# Designing a minibinder for a Pedobacter recombinase

The target is a resolvase/invertase-type recombinase catalytic domain-containing protein from Pedobacter.

Target sequence: MKEEGKGLLAVGYARIGRSGDMRDLDRQAEQIYNFCQKHGIKLNLVLSEQGERGMSWKILEDILKESNRRLDMVVVAEMGNLSRDVGWLLLKQAEFESRYGVELISVRGSQLSVDKNGEMRMG

Starting binder: MKKRIYVYFFIGGRMYSLEIESPDISDFVYEAFDLLLDSSDSEDDDEEAIAELKELADKYAIKFKER

Folding the sequences together gives this model.
């Protein structure tokens, strides 16, 4: 989202591995918040969990479905916090955009996007 | 199997979190999401949002913690 992001609404997602430190979840949430503040995006809440993607991610997907297109984006600190499977990530990004009008982005890769033709670009 | 999730809120520039174990967690999250959806960032609305979140957390017996 560009400088026209004023009034955009986001939810965040954070995840750490089974052996991760809870301070790493706090750090991911802060990174997501700081990114949203920097770009004028209103962050509603951040769902998080430790271990495999599970209940928090399911609730996030249910929120997208029930939001009636009032959400604009889902933000993670890094795509690796969501998945290591690039194919899954690309499919999920396409699903979020096509079904819900929601952009799935990462703070570390926020300058990388897929345009209308499916090409990666610097933003 | 009981699962814990953590939900973060940022109100007035401060970070709050809840640790939730309840099977009713989806209902709590939806109510919290709706509560914050139209809130403004004014100081008065921030104080009201915090109070409403605390009341909501009490309704679900969830501990509300400023981080």
């Amino acid at each position: 989202m560009k400088e026209e992001g004023k009034g955009l609404l986001a939810v965040g997602y954070a995840r750490i591995g089974r052996s991760g430190d809870m301070r790493d979840l706090d750090r991911q949430a802060e990174q997501i918040y700081n990114f949203c503040q920097k770009h004028g995006i209103k962050l509603n809440l951040v769902l998080s969990e430790q271990g495999e993607r599970g209940m928090s991610w399911k609730i996030l997907e249910d929120i997208l479905k029930e939001s009636n297109r009032r959400l604009d984006m889902v933000v993670v600190a890094e795509m690796g916090n969501l998945s290591r499977d690039v194919g899954w990530l690309l499919l999920k990004q396409a699903e979020f955009e096509s079904r819900y009008g929601v952009e799935l982005i990462s703070v570390r890769g926020s300058q990388l996007s897929v345009d209308k033709n499916g090409e990666m670009r610097m933003g | 199997m009981k699962k814990r999730i953590y939900v973060y809120f940022f109100i007035g520039g401060r970070m709050y979190s809840l640790e939730i174990e309840s099977p009713d967690i989806s209902d709590f999250v939806y109510e919290a999401f709706d509560l914050l959806l139209d809130s403004s960032d004014s100081e008065d609305d921030d104080e009201e949002a915090i109070a409403e979140l605390k009341e909501l957390a009490d309704k679900y017996a969830i501990k509300f913690k400023e981080r």

All structures and binding effects here are model predictions, and experiments might show otherwise.

## I5→L, F10→Y, F33→E and L36→A

Should we prioritize a binder carrying these four mutations?

Prediction: No, binding falls sharply. In the starting binder, strand residues I5 and F10 lie against target M55/S56 and A29/Y33/L43, respectively. On the first helix, F33 nestles among target V11, I63 and L71, while L36 touches target N44. The mutant cannot be placed reliably, so its contacts are unknown. Putting a charge into F33's oily pocket is one plausible cost.

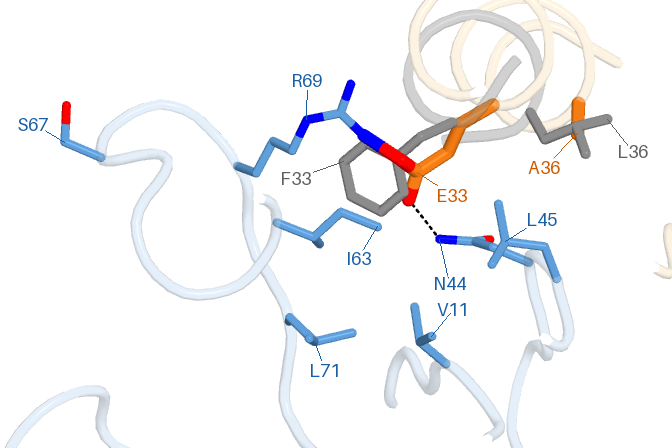
Binder F33→E and L36→A near target V11, N44, I63 and L71, with old side chains gray, new ones orange and target residues blue. Dashes in these pictures mark polar contacts in a single prediction; the text counts only contacts that most of the models share.

## F10→Q, F33→N and D41→M

Compared with the parent sequence, our best design so far, does this mutant bind better?

Prediction: No, binding declines. Q10 keeps only target Y33 of its former partners. N33 hydrogen-bonds to target N44 and S67 but gives up V11 and L71, and position 41 has no lasting contact either way. The polar bonds seem a poor trade for two buried rings.

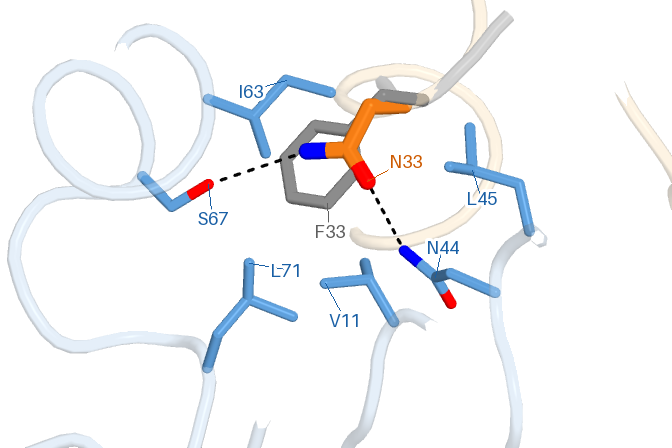
Binder F33→N with target V11, N44, I63, S67 and L71.

## Y30→L, S40→Y and D41→E

How do these mutations affect the thermodynamic favourability of binding?

Prediction: It goes up. All three lie on the first helix. L30 retains target D62 and I63 and adds E66. Where serine only grazed target K42, Y40 rests against both K42 and L9. E41, one carbon longer than aspartate, reaches target R70 for a salt bridge. Any of these gains could contribute, and all three mutations enter the parent sequence.

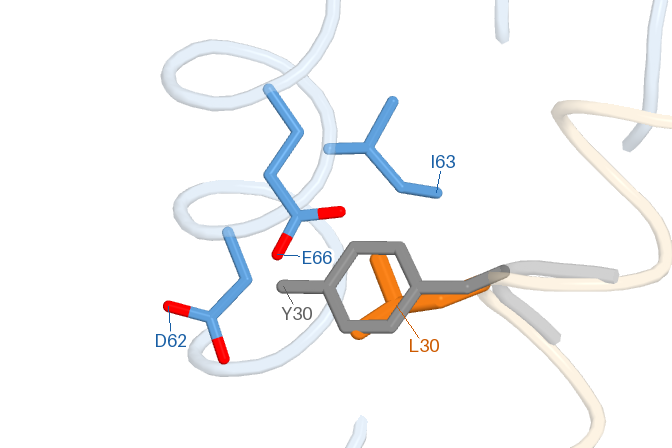
Binder Y30→L with target D62, I63 and E66.

## D34→R, D44→T and E47→D

Is this mutant worth putting first?

Prediction: Not particularly, as binding is about unchanged. R34 turns a like-charge approach to target E66 into a salt bridge, but binder L30 loses its contact with E66, perhaps cancelling the gain. Binder positions 44 and 47 stay off the interface. The parent sequence stands.

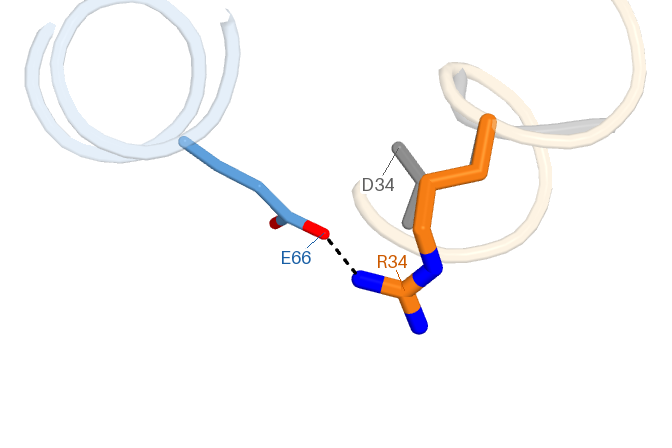
Binder D34→R beside target E66.

## F33→W, Y40→H and E43→I

Does this version improve on the parent sequence?

Prediction: No, binding weakens. W33 gains target L9 and L45 but loses V11, N44 and S67. The smaller H40 lets go of target L9, and binder E41 no longer pairs with target R70. I43 makes no lasting contact. With losses at several sites, we cannot judge the tryptophan alone.

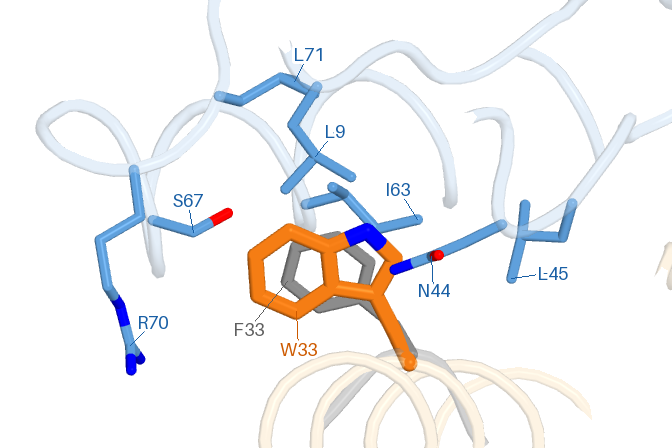
Binder F33→W among target L9, L45, I63 and L71.

## K3→I, L36→Q and R67→N

What happens to the favourability of binding here?

Prediction: It is essentially unaffected. I3 touches target M55 just as lysine does. Q36 stays against target N44 and adds a hydrogen bond to its backbone, while N67 forfeits the salt bridge to target D26. These changes may offset each other or simply matter little. None is kept.

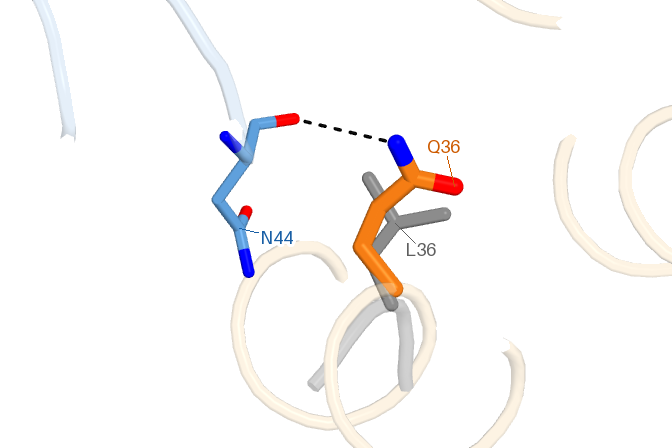
Binder L36→Q beside target N44.

## S22→E, I25→A, S26→E and F33→W

Should this mutant move up our list?

Prediction: Yes, binding rises. Loop residue E22 gains target M55, although the shortened A25 now only brushes I59. E26 keeps target I59 and forms a salt bridge with K58, despite the acidic D62 nearby. This time W33 spans target L9, V11, L45, I63 and L71 and hydrogen-bonds to S67. Binder F10 also gains backbone bonds to target N44.

All four mutations are carried forward. Tryptophan's two different outcomes suggest that the accompanying changes matter.

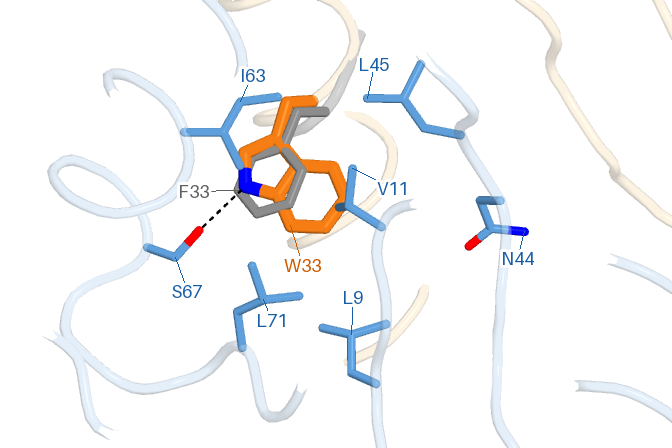
Binder F33→W with target L9, V11, L45, I63, S67 and L71.

## Y8→Q, F10→Y and L37→M

Is binding any stronger than with the new parent sequence?

Prediction: No, it is far weaker. Q8 still hydrogen-bonds to target D26 and V46, but loses the ring's packing against L25, D26, A29 and V46. Y10 also leaves target A29. M37 sits closer to target L9 and R70, while binder W33 loses L9 and L71. Hydrogen bonds apparently cannot replace the lost nonpolar contact.

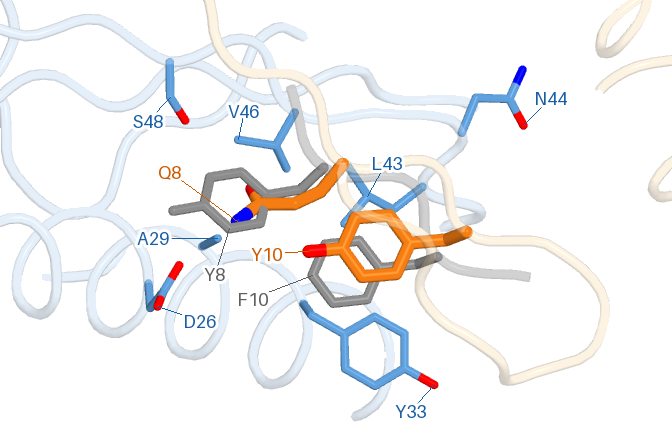
Binder Y8→Q and F10→Y near target D26, A29, Y33 and V46.

## I5→M, L37→Y, E43→W and D46→S

Which way does the favourability of binding move?

Prediction: It goes down. M5 shifts from target M55 to S56 and I59. Y37 presses on target L9 and R70, but binder W33 loses its bond to S67, and binder L30 and L36 each lose a contact. W43 and S46 have no stable partner. The bulkier residue at 37 may unsettle the helix.

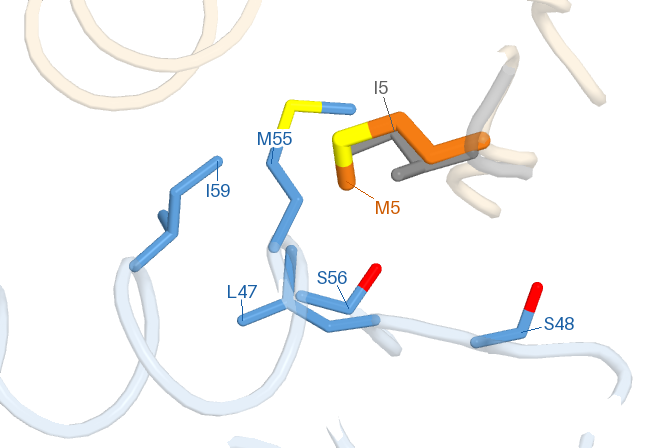
Binder I5→M near target M55, S56 and I59.

## I5→V, Y8→W, F10→L and R67→H

Would we choose to make this one?

Prediction: No, binding drops steeply. V5 keeps target M55 and adds I59. W8 stays against target D26 but loses both hydrogen bonds to it, and H67 loses the salt bridge to that same residue. L10 no longer reaches target A29 or V46. Stripping D26 of its polar partners probably contributes.

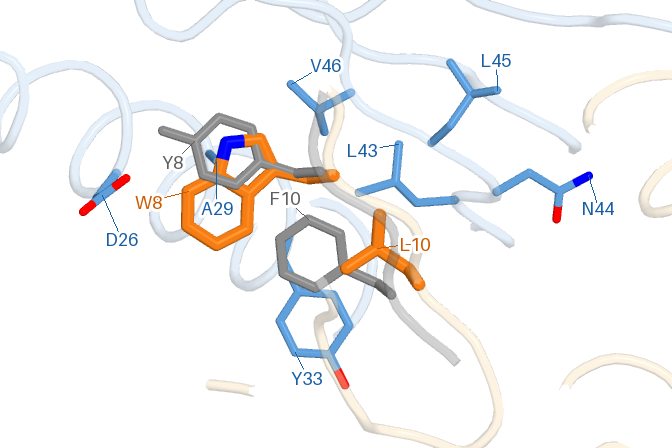
Binder Y8→W and F10→L near target D26, A29, Y33 and V46.

## E26→R, V29→F and D46→E

Does this mutant outdo the parent sequence?

Prediction: No, binding declines greatly. R26 pairs with target D62 but abandons K58 and I59. F29 meets the same target residues as valine, L47 and I59, and E46 has no lasting contact. Binder F10 loses its backbone bonds to target N44, so the larger ring at 29 may be prying the neighbouring strand away.

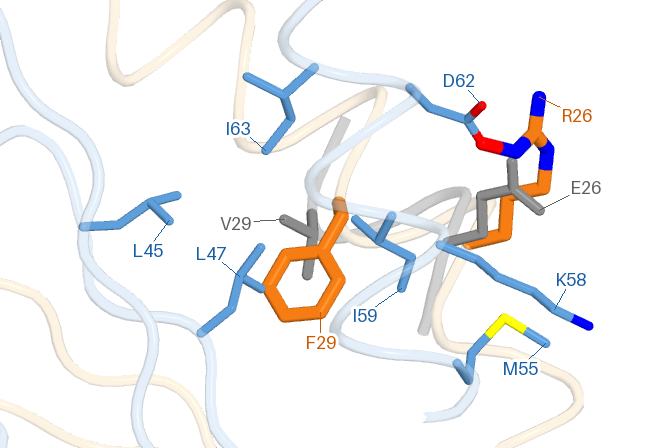
Binder E26→R and V29→F near target L47, K58, I59 and D62.

## Y8→S, F10→S and V29→I

How does the thermodynamic picture change?

Prediction: Binding becomes much less favourable. Both serines keep backbone pairing with the target strand, at V46 and N44, and S10 adds bonds to target K42 and L43. Yet neither covers target A29 as the rings do. I29 preserves valine's contacts. Strand pairing evidently needs side-chain packing as well.

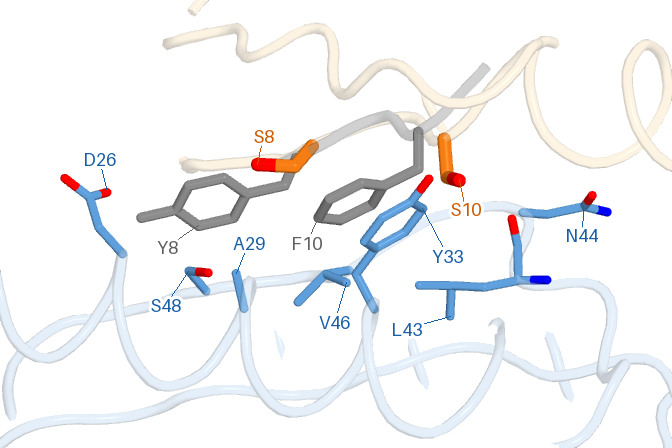
Binder Y8→S and F10→S near target D26, A29, N44 and V46.

## I11→V, E26→F and E41→P

Does this combination deserve priority?

Prediction: No, binding falls. V11, like isoleucine, merely skims target N44. F26 lies against target M55, K58 and I59 but cannot form a salt bridge. P41 loses the one to target R70 and may distort the helix. The added packing seems not to repay two lost charge pairs.

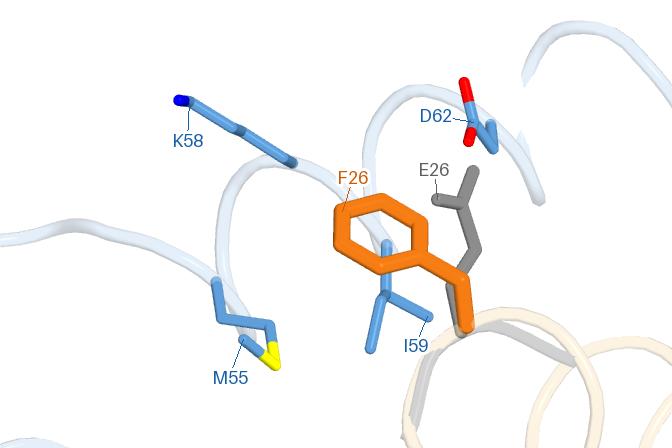
Binder E26→F with target M55, K58, I59 and D62.

## E22→V, A25→L, L36→V and E41→R

Is binding improved over the parent sequence?

Prediction: No, it is much worse. L25 gains a firmer hold on target I59, but V22 and binder I5 both lose target M55. V36 still touches target N44. R41 puts a positive charge where glutamate pairs with target R70, and that bridge disappears, as does binder W33's bond to target S67. Both ends of the helix appear to suffer.

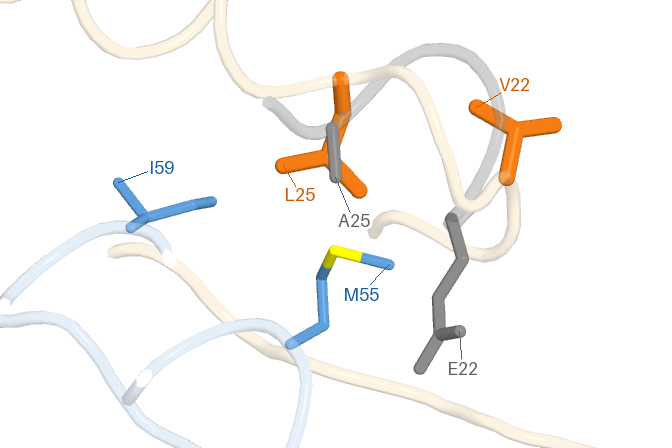
Binder E22→V and A25→L near target M55 and I59.

## Y8→W, F9→W, L36→Y and D46→L

What do these mutations do to the favourability of binding?

Prediction: It goes down substantially. W8 hydrogen-bonds to the side chain of target D26 but loses the bond to its backbone, along with packing on L25 and V46. W9 adds target N44, Y36 adds target L9, and L46 finds no partner. Binder F10 slips off target A29. Three larger rings may crowd the strand pairing.

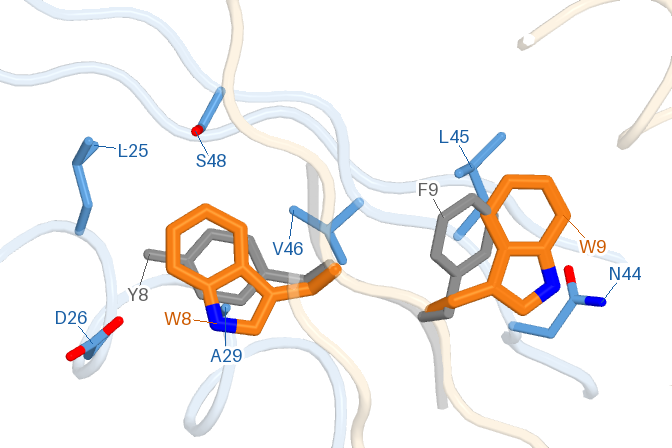
Binder Y8→W and F9→W near target L25, D26, N44, L45 and V46.

## F9→L, M15→I and E19→I

Should we favour making this mutant?

Prediction: Yes, binding rises. The mutated residues' contacts do not explain why: L9 has a lighter touch on target L45, I15 loses target E30, and position 19 remains off the interface. However, binder I5, Y6 and F10 gain target S56, L25 and N44, respectively. Isoleucine suits β-strands, so the sheet may settle better. All three mutations join the parent sequence.

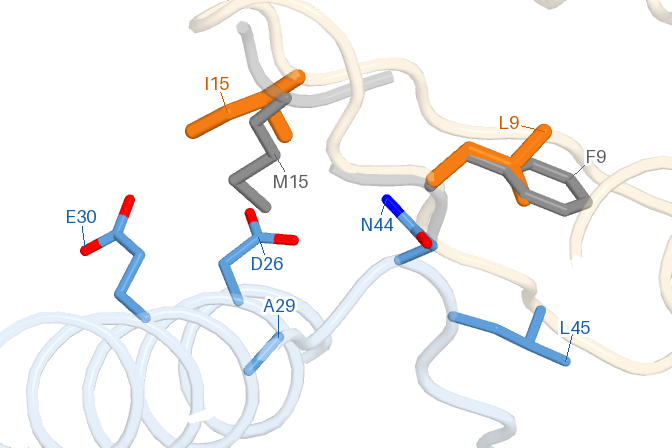
Binder F9→L and M15→I near target E30, N44 and L45.

## I5→V, W33→F and K59→E

Does this version bind better than the updated parent sequence?

Prediction: No, binding declines. V5 trades target S56 for I59. F33 loses target L9, L71 and the hydrogen bond to S67, which phenylalanine's ring cannot donate. Binder F10 loses target A29, and binder position 59 stays out of contact. The result fits a preference for tryptophan without isolating it.

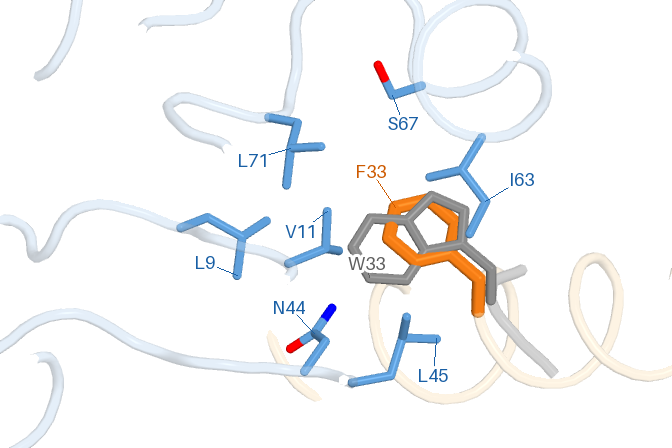
Binder W33→F among target L9, V11, I63, S67 and L71.

## What does this target want from a binder?

The best design carries F9→L, M15→I, E19→I, S22→E, I25→A, S26→E, Y30→L, F33→W, S40→Y and D41→E, and is predicted to bind far better than the starting binder.

Final binder: MKKRIYVYLFIGGRIYSLIIEEPDAEDFVLEAWDLLLDSYESEDDDEEAIAELKELADKYAIKFKER

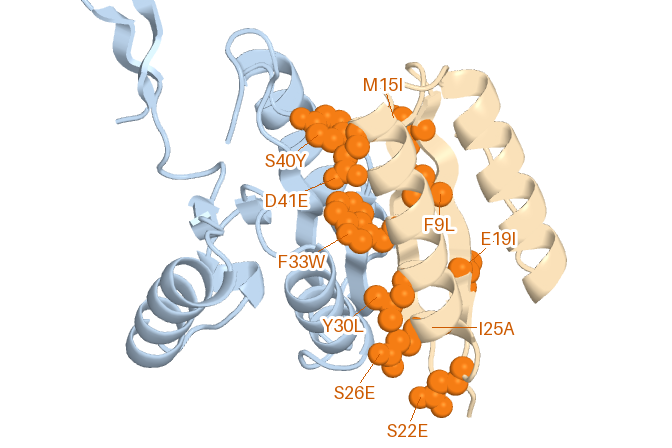
The final complex, with the target pale blue, the binder pale orange and side chains that differ from the start as orange spheres.

The predictions favor a binder strand whose positions 6, 8 and 10 pair with the backbone of target S48, V46 and N44. Binder Y8 supplies both a ring and hydrogen bonds to target D26, F10 covers target A29 and Y33, and I5 lies against target M55. Every mutant altering 5, 8 or 10 is predicted to bind worse, though always with other mutations present.

On the binder helix, they favor a compact V29 against target L47 and I59, L30 against target I63, a large aromatic at 33 in the V11/I63/L71 pocket, and Y40 over target L9 and K42. Glutamates at 26 and 41 complement target K58 and R70.

The predictions argue against small or polar replacements for the buried rings, extra bulk at 8 or 29, and giving up those two glutamates.